# A nanobody loop against a basic surface of a bacterial AAA family ATPase

The starting design was a 123-residue nanobody that sat against its target, a bacterial AAA family ATPase, mainly through its long CDR3 loop. Every structure and binding outcome described here was predicted by computation rather than measured.

Target sequence: MEQLQYQLKSIRLSAMAAALPTRAQEANANELPHLEFLALLLQDELDTRKERLLQRRLKAAGFPEYKTLEGFDFSFNPALNKRHILELASGSFIYQARSVLLVGPPGVGKTHLAIALGISAIHTGYTVLYRSVFDLVEDMAEAHLLGQRRQLIKKLIKPDLLIIDEFGMKNLSANAAEDLLEVFHRRYHHGANMVATNRPIEDWGKILSDNAAASAILDRLLEEAHLVKIPGRSYRLKQVVKEQKEGKNTGKSNTKSLK

Starting nanobody: QVQLQESGGGLVQAGDSLRLSCAASGRTISDYAIGWFRQAPGKEREFVAASSLNTKYADSVKGRFTISRNNAKNTVYLQMNSLKPEDTAVYYCVADPDDDGGNYYFDELYDYWGQGTQVTVSS

This is the structural model for those sequences.
Amino acid sequence: MEQLQYQLKSIRLSAMAAALPTRAQEANANELPHLEFLALLLQDELDTRKERLLQRRLKAAGFPEYKTLEGFDFSFNPALNKRHILELASGSFIYQARSVLLVGPPGVGKTHLAIALGISAIHTGYTVLYRSVFDLVEDMAEAHLLGQRRQLIKKLIKPDLLIIDEFGMKNLSANAAEDLLEVFHRRYHHGANMVATNRPIEDWGKILSDNAAASAILDRLLEEAHLVKIPGRSYRLKQVVKEQKEGKNTGKSNTKSLK
Amino acid sequence: QVQLQESGGGLVQAGDSLRLSCAASGRTISDYAIGWFRQAPGKEREFVAASSLNTKYADSVKGRFTISRNNAKNTVYLQMNSLKPEDTAVYYCVADPDDDGGNYYFDELYDYWGQGTQVTVSS
């Protein structure tokens, strides 16, 4: 047993090595054919490799917290098109290298949706990088000081989905704006972007740059983008359904008016 | 360090097939992202195909080219079918040791490059 586990580990089959004692006991108890026993061990290795990859991608994405669509309360935002959000969760926009814009006032759930859609993308098999504009400013300042601009650009162009959160809540230096515009330019046709912002699209030239080259890059980023408008607190969730009367409705989730 | 050596290039006629090979030495490449780029004279280098955690092809070659690998032989292949004159280029084998399945369309993501092999497709 121990020698076989050592040999499996030495050829990078560590999950198979770990499962071997349990699988051997099960195979003996159930009188499994040898090929069926081997298939179960191989599946154990394959499943573990998939889980390890998932965890690496979740860690590399840099999400500030773990937020899922299951944890998102759509009843707080009844004007949201739930069907459209679930369609985005399928990842088709990432395959098409299209952008998603989450636009709305502060505190309406943009960050939750951005993280939840990013996590859904990882489960679908995509790579994701999440950065708030605050993280991005720090990353760019550090890269500038250390002479590592190319390494930062590589990091920002590599993911299948780049999520920029809180866009427009911090001013970018001219150098930072230029770098971000280069990232958008490089990613055009090759990578999907998601931008969560409280600023109307008309303001984006002021945030990044108002020259003609910047305008052309922004036009490409925004072309065929999925626009998700998330209403403000004046559209904060009123329970539009008397949950007392419709508490048996399977589509329930209406919340009461705030007091 | 890994070293990459391409082979299998040559002169063929439109409609023909070729199979390019990329032999790797110095390191086992089973966990690497491996791909092919090409550069025609006077043109920019372009992505052809990548064998990573997700296999990807350029639109111009999808359905005609197939990337594959034999990890036991430490070798990557590019099967090129239905060749066209516009496929004429120097083909480069490329590798990145940190394969996470990302956007391997970009040549900056590959640290290791072969010397290239010439493919010429006459009409």
């Amino acid at each position: 047993m121990e020698q076989l586990q050592y040999q499996l580990k030495s050829i990078r089959l560590s999950a198979m090595a770990a499962a071997l004692p349990t699988r051997a006991q099960e195979a003996n108890a159930n009188e499994l054919p040898h090929l069926e026993f081997l298939a179960l061990l191989l599946q154990d290795e394959l499943d573990t490799r998939k889980e390890r990859l998932l965890q690496r991608r979740l860690k590399a994405a840099g999400f500030p917290e773990y937020k899922t669509l299951e944890g998102f309360d759509f009843s707080f935002n009844p004007a949201l098109n739930k069907r459209h959000i679930l369609e985005l969760a399928s990842g088709s926009f990432i395959y098409q290298a299209r952008s998603v814009l989450l636009v709305g006032p502060p505190g309406v759930g943009k960050t939750h949706l951005a993280i939840a859609l990013g996590i859904s993308a990882i489960h679908t098999g995509y790579t994701v990088l999440y950065r708030s504009v605050f993280d991005l400013v720090e990353d760019m300042a550090e890269a500038h000081l250390l002479g590592q601009r190319r390494q930062l650009i590589k990091k920002l162009i590599k993911p299948d989905l780049l999520i920029i959160d809180e866009f427009g809540m911090k001013n970018l230096s001219a150098n930072a704006a230029e770098d971000l515009l280069e990232v958008f330019h490089r990613r055009y046709h090759h990578g999907a972007n998601m931008v969560a912002t409280n600023r109307p699209i008309e303001d984006w030239g002021k945030i990044l740059s108002d020259n003609a080259a910047a305008s052309a890059i922004l036009d490409r980023l925004l072309e065929e983008a999925h626009l998700v408008k998330i209403p403000g607190r004046s559209y904060r969730l009123k329970q539009v359904v008397k949950e007392q009367k419709e508490g048996k409705n399977t589509g329930k989730s209406n919340t009461k008016s705030l007091k | 360090q890994v070293q990459l050596q391409e082979s299998g290039g040559g002169l063929v006629q439109a409609g023909d097939s070729l199979r390019l090979s990329c032999a790797a030495s110095g390191r086992t490449i089973s966990d690497y992202a491996i791909g092919w780029f090409r550069q025609a004279p006077g043109k920019e280098r372009e992505f052809v195909a990548a064998s990573s955690l997700n296999t990807k092809y350029a639109d111009s070659v999808k359905g005609r080219f197939t990337i594959s690998r034999n990890n036991a032989k430490n070798t990557v292949y590019l099967q090129m079918n239905s060749l066209k004159p516009e496929d004429t280029a120097v083909y480069y084998c490329v590798a990145d040791p940190d394969d996470d399945g990302g956007n391997y369309y970009f040549d900056e993501l590959y640290d290791y490059w072969g010397q290239g092999t010439q493919v010429t497709v006459s009409s």

Numbering runs sequentially along each chain, without an antibody scheme. Positions 96 to 111 always refer to the binder's CDR3.

That loop wrapped around target K158, touching it with D96, D100, N103, Y104 and L109. Nearby, F106 lay against target I157, R186 and H190, and E108 paired with target R186. In CDR2, binder L53 touched the target's own L53, binder N54 hydrogen-bonded to the backbone of target G125, and binder K56 paired with target D160. Each mutant was made from, and compared with, the best design so far, called the working design.

## The loop around target K158

The first mutant was D96G/N103Y/E108L. D96 and E108 had formed salt bridges with target K158 and R186, while N103 had hydrogen-bonded to the backbones of target K158 and H190. Where these swaps were made, predicted affinity fell steeply, and no reliable pose emerged. Removing two charge pairs while enlarging a closely held residue may have been too much together.

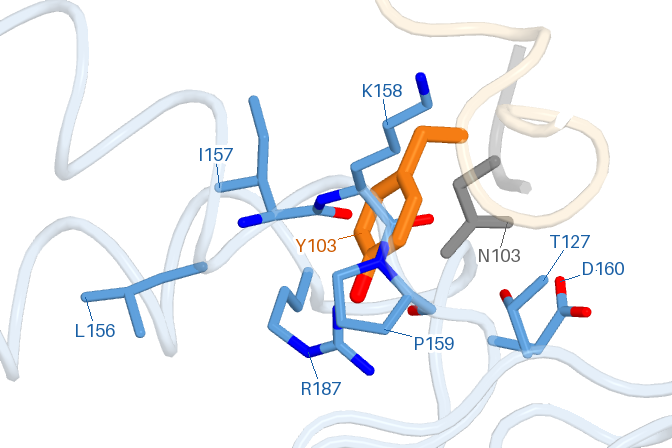
N103Y laid onto the earlier pose near target K158, P159 and D160, with the old side chain gray, the new one orange and target residues blue. These views use one predicted model apiece and draw its polar contacts as dashes; the text counts only contacts that most of the models share.

In D100T/F106W/E108I, the swaps replaced an aspartate bound to target R57 and K158, the phenylalanine on target I157, R186 and H190, and the glutamate paired with R186. Applied to the working design, they were predicted to disfavor binding. The pose became uncertain, perhaps because of the lost acids or the larger ring.

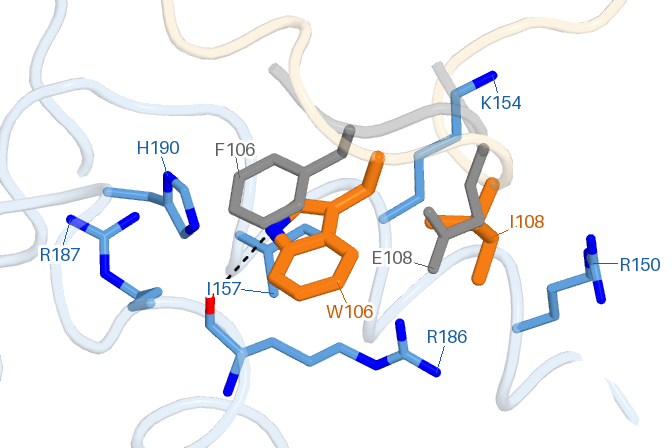
F106W and E108I with target K154, I157, R186 and H190.

D100E/N103Q/Y104I altered three residues that touched target K158, including a tyrosine hydrogen-bonded to it. The model indicated severely impaired binding, without a dependable placement. Two of the swaps merely added a methylene group, so reach may have mattered here, although the loss of the tyrosine could equally have been responsible.

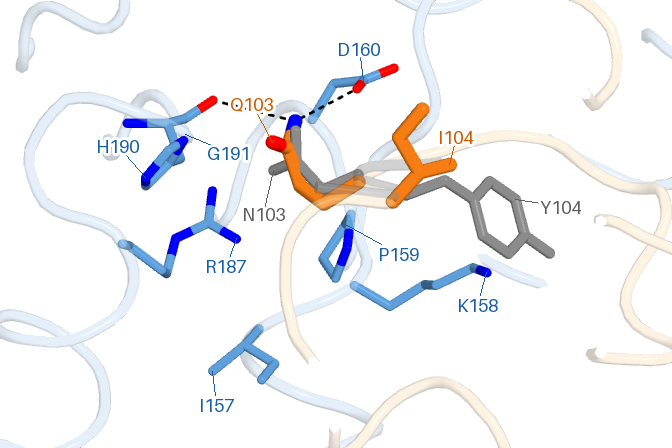
N103Q and Y104I beside target K158, P159 and H190.

D100R/G102S/Y105H changed the aspartate at target R57 and K158, a glycine that grazed target T127, K158 and D160, and a tyrosine resting on target H190. Predicted affinity dropped sharply, and the binder found no settled position. An arginine facing two basic residues could have been repelled, but its effect was not isolated.

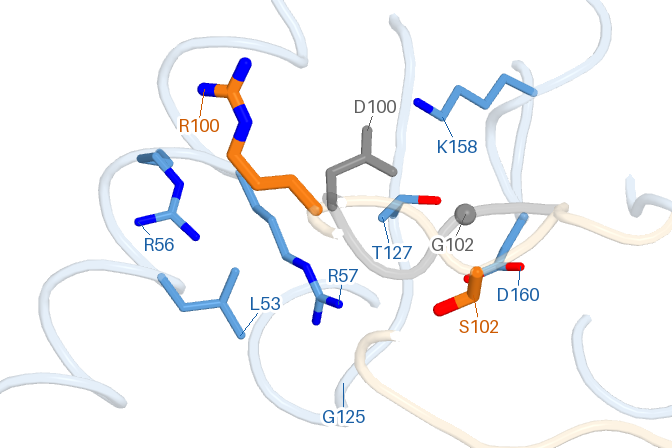
D100R and G102S on the earlier pose, near target R56, R57, T127 and K158.

## The patch between target I157 and H190

N103L/F106M/L109G replaced the asparagine at target K158 and H190, the ring over target I157, and a leucine lying on target K154 and K158. These swaps were computed to disfavor binding strongly, leaving no trustworthy pose. Glycine removed a packing side chain and methionine was more flexible than the ring, either of which might have loosened the loop.

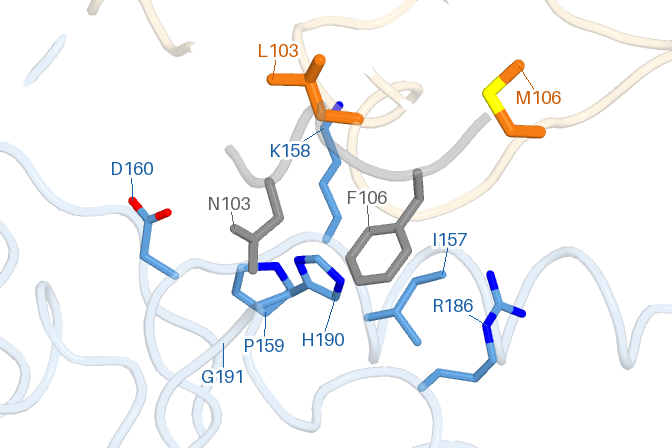
N103L and F106M on the earlier pose, among target I157, K158, R186 and H190.

N103I was then tried alone, at the residue that gripped the backbones of target K158 and H190. The model returned greatly impaired binding and could not place the nanobody with confidence. Isoleucine has no side-chain amide to hydrogen-bond with, and in this version of the loop its extra packing apparently did not compensate.

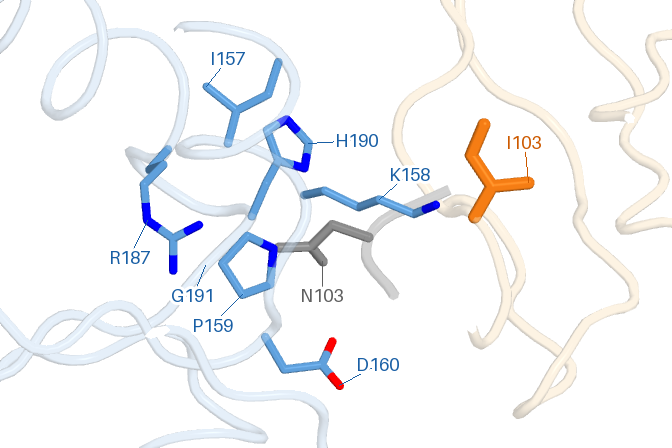
N103I on the earlier pose, beside target K158, P159 and H190.

G102L/L109F/D111E enlarged the glycine near target T127, the leucine on target K154 and K158, and an aspartate just brushing K154. With these swaps, expected affinity slid a long way, and the pose was unresolved. Crowding was a plausible cause, as was the loss of glycine's backbone freedom.

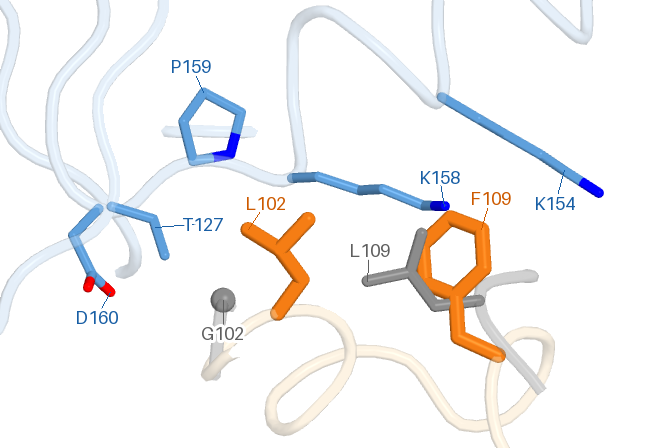
L109F and G102L with target T127, K154, K158 and D160.

N103Y/Y105R/L109T changed two residues in contact with target H190, along with the leucine on target K154 and K158. The combination was predicted to disfavor binding heavily and gave no credible pose. It added bulk and positive charge beside an already basic surface, though no single swap could be blamed.

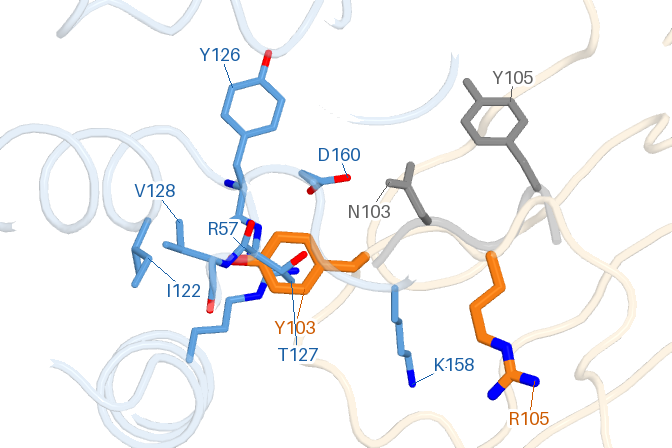
N103Y and Y105R on the earlier pose, with target R57, T127, K158 and D160.

N103I/Y104R/Y105Q replaced three consecutive residues: the asparagine at target K158 and H190, the tyrosine on K158 and the tyrosine on H190. The model showed improved binding, and this mutant became the working design. I103 kept the backbone-to-backbone hydrogen bond with target K158 and nestled against K158, P159 and H190, while Q105 still rested on H190. R104 put a positive charge near K158, which offered no explanation for the gain. Since N103I alone had been harmful, the benefit depended on one or both neighboring swaps, perhaps because removing the rings let the loop settle differently.

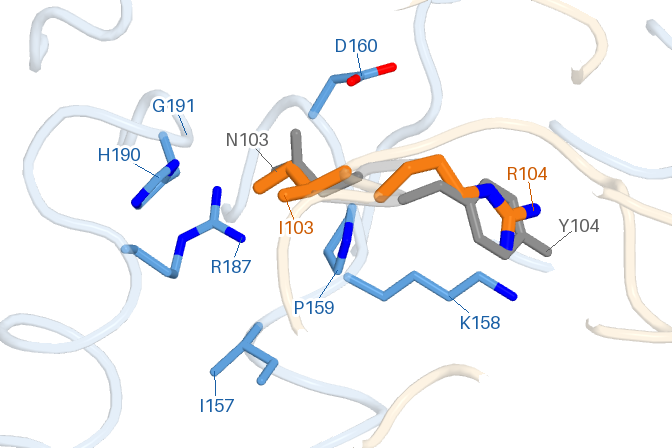
N103I and Y104R with target K158, P159, R187 and H190.

F106V shrank the side chain lying across target I157, R186 and H190. Where this swap was made, predicted affinity climbed markedly, and it was carried forward. V106 kept I157 and R186 but gave up H190. Elsewhere, I103 traded target P159 for I157, the backbone of G102 hydrogen-bonded to target T127, and the contact between the two L53 residues lapsed. E108 lost its backbone bond to target K154 and approached the like-charged target E182. A compact hydrophobic residue probably let the loop seat better, consistent with the poor showing of mutants containing tryptophan or methionine here.

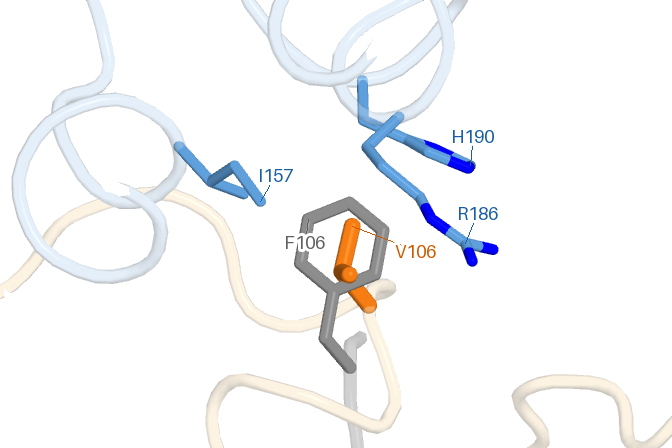
F106V against target I157, R186 and H190.

## The basic rim and the center of the site

I103A/L109W/D111E altered the isoleucine on target I157, K158 and H190, the leucine on target K154, I157 and K158, and an aspartate now paired with K154. Applied to the working design, it was expected to disfavor binding greatly, and no firm pose remained. Alanine may have left a gap, or tryptophan may have crowded the target helix.

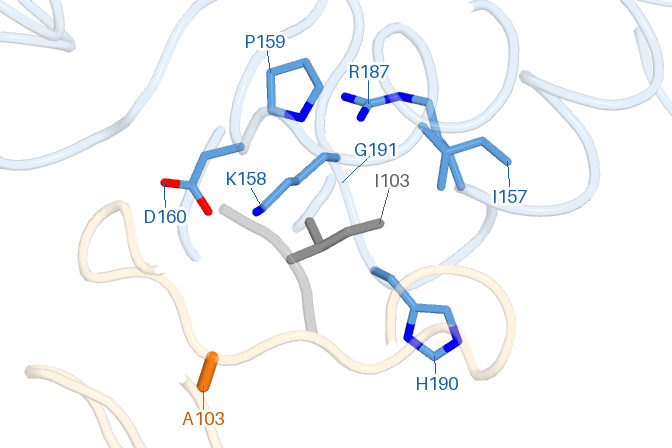
I103A on the earlier pose, near target I157, K158 and H190.

G101D/E108V/L109V changed a glycine skimming target R57, T127 and K158, the glutamate paired with target R186 but close to E182, and the leucine along target K154, I157 and K158. The model reported improved binding, and all three swaps entered the working design. D101 formed a salt bridge with target R57 and a backbone hydrogen bond to K158. V108 made only light contacts, and V109 leaned on K158. D100 exchanged its salt bridge with target R56 for one with R57, D96 paired with target K154, and the two L53 residues met again. The new charge pairs and relief from E182 may both have helped, but the swaps shared the credit.

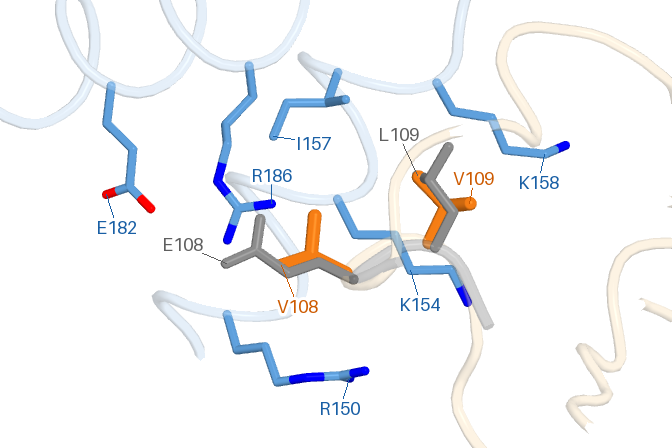
E108V and L109V with target K154, K158, E182 and R186.

L53M/D96M/G102S replaced the CDR2 leucine on target L53, the aspartate paired with target K154, and the glycine beside target T127. Predicted affinity plunged, and the placement became unreliable. The lost charge pair or a less flexible turn could have accounted for this.

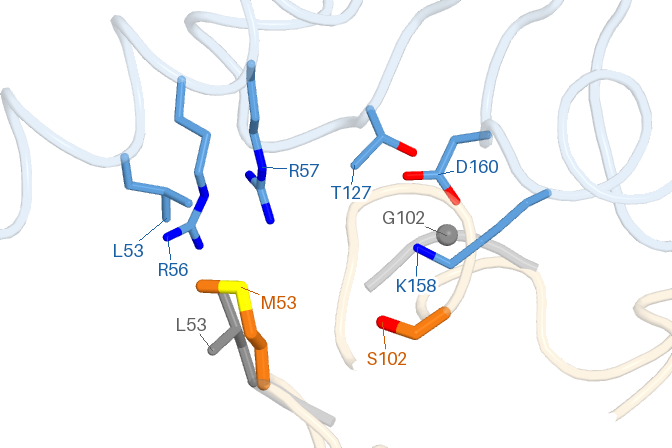
Binder swaps L53M and G102S on the earlier pose, near target L53, R57, T127 and K158.

I103A on its own trimmed a side chain now surrounded by target K158, P159, R187, H190 and G191. The swap was computed to disfavor binding strongly, with no convincing pose. Alanine could in principle have made the same backbone hydrogen bond, so isoleucine's packing or its shaping of the loop was probably what mattered.

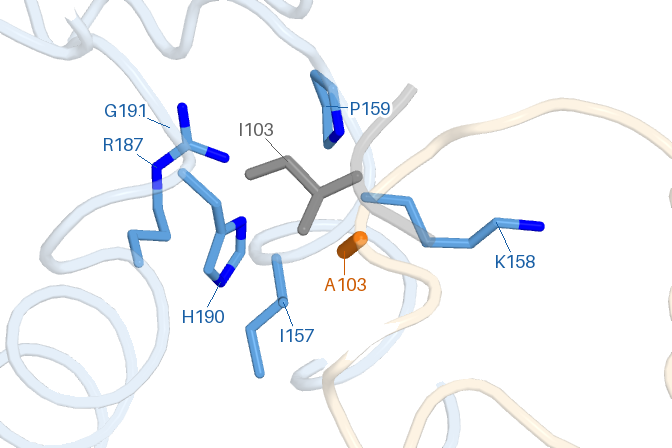
I103A among target K158, P159, R187, H190 and G191.

D101L exchanged the aspartate bound to target R57 and K158 for a hydrophobic residue of similar size. The model gave much poorer binding. L101 lay against K158, but both the salt bridge and the backbone hydrogen bond were gone. A new backbone bond from V109 to target K154 and the easing of R104 away from K158 did not make up the difference. This position evidently gained more from charge pairing than from nonpolar contact.

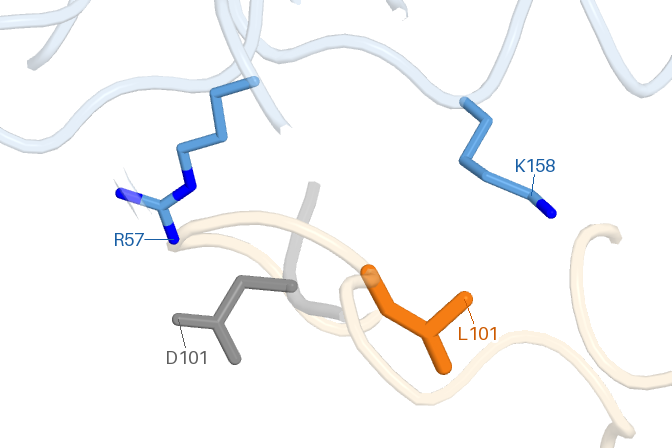
D101L with target R57 and K158.

G102D/D107T/Y110H changed the glycine near target T127, K158 and D160, an aspartate paired with target R186, and a tyrosine at the edge of target R150. With these swaps, predicted affinity fell far, and no clear pose was found. A salt bridge had been removed and an acid placed near target D160. Serine and leucine at 102 had also appeared only in poor mutants, hinting that the turn needed glycine, although this was never tested alone.

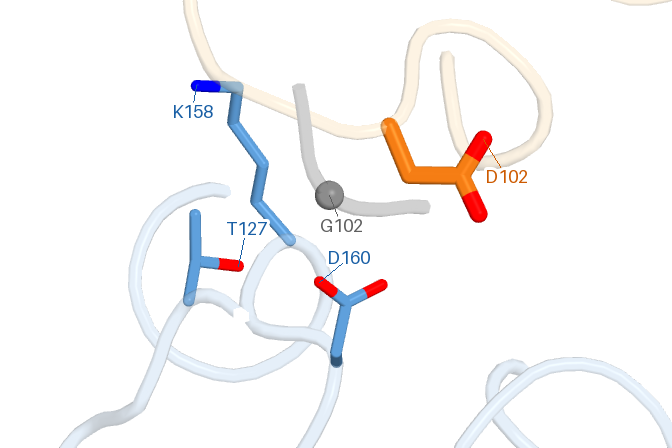
G102D on the earlier pose, near target T127, K158 and D160.

## The interface as a whole

The best design carried G101D/N103I/Y104R/Y105Q/F106V/E108V/L109V. It was predicted to bind far better than the starting nanobody, with a confidently modelled interface.

Final nanobody: QVQLQESGGGLVQAGDSLRLSCAASGRTISDYAIGWFRQAPGKEREFVAASSLNTKYADSVKGRFTISRNNAKNTVYLQMNSLKPEDTAVYYCVADPDDDDGIRQVDVVYDYWGQGTQVTVSS

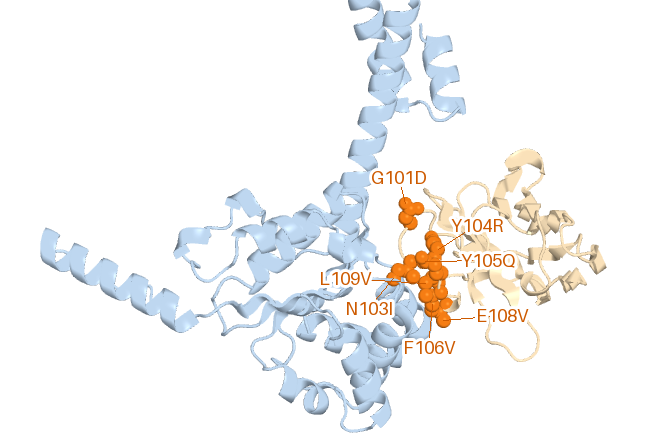
The whole final complex, with the target pale blue, the binder pale orange and the side chains that differ from the start as orange spheres.

The predictions favored a compact hydrophobic center ringed by acids. At the center, binder position 103 wanted isoleucine once R104 and Q105 were present, packing between target K158 and H190 while its backbone bonded to K158. Position 106 preferred valine to phenylalanine against target I157, R186 and H190. Q105 and V109 added contacts with H190 and K158.

Around the rim, aspartates met the target's basic residues: D100 and D101 with R57, D98 with K158, D96 with K154, D107 with R186, D111 with R150 and K154, and D31 in CDR1 with R12. Only D101 was tested by a single swap. An acid was not needed everywhere, since the favored design had valine at 108, where glutamate had lain close to target E182.

The predictions argued most directly against alanine at 103, leucine at 101, and introducing isoleucine at 103 while both neighboring tyrosines remained. Less certainly, because the swaps came in groups, they argued against replacing G102, placing large aromatics at 103, 106 or 109, and removing the aspartates that faced the target's arginines and lysines.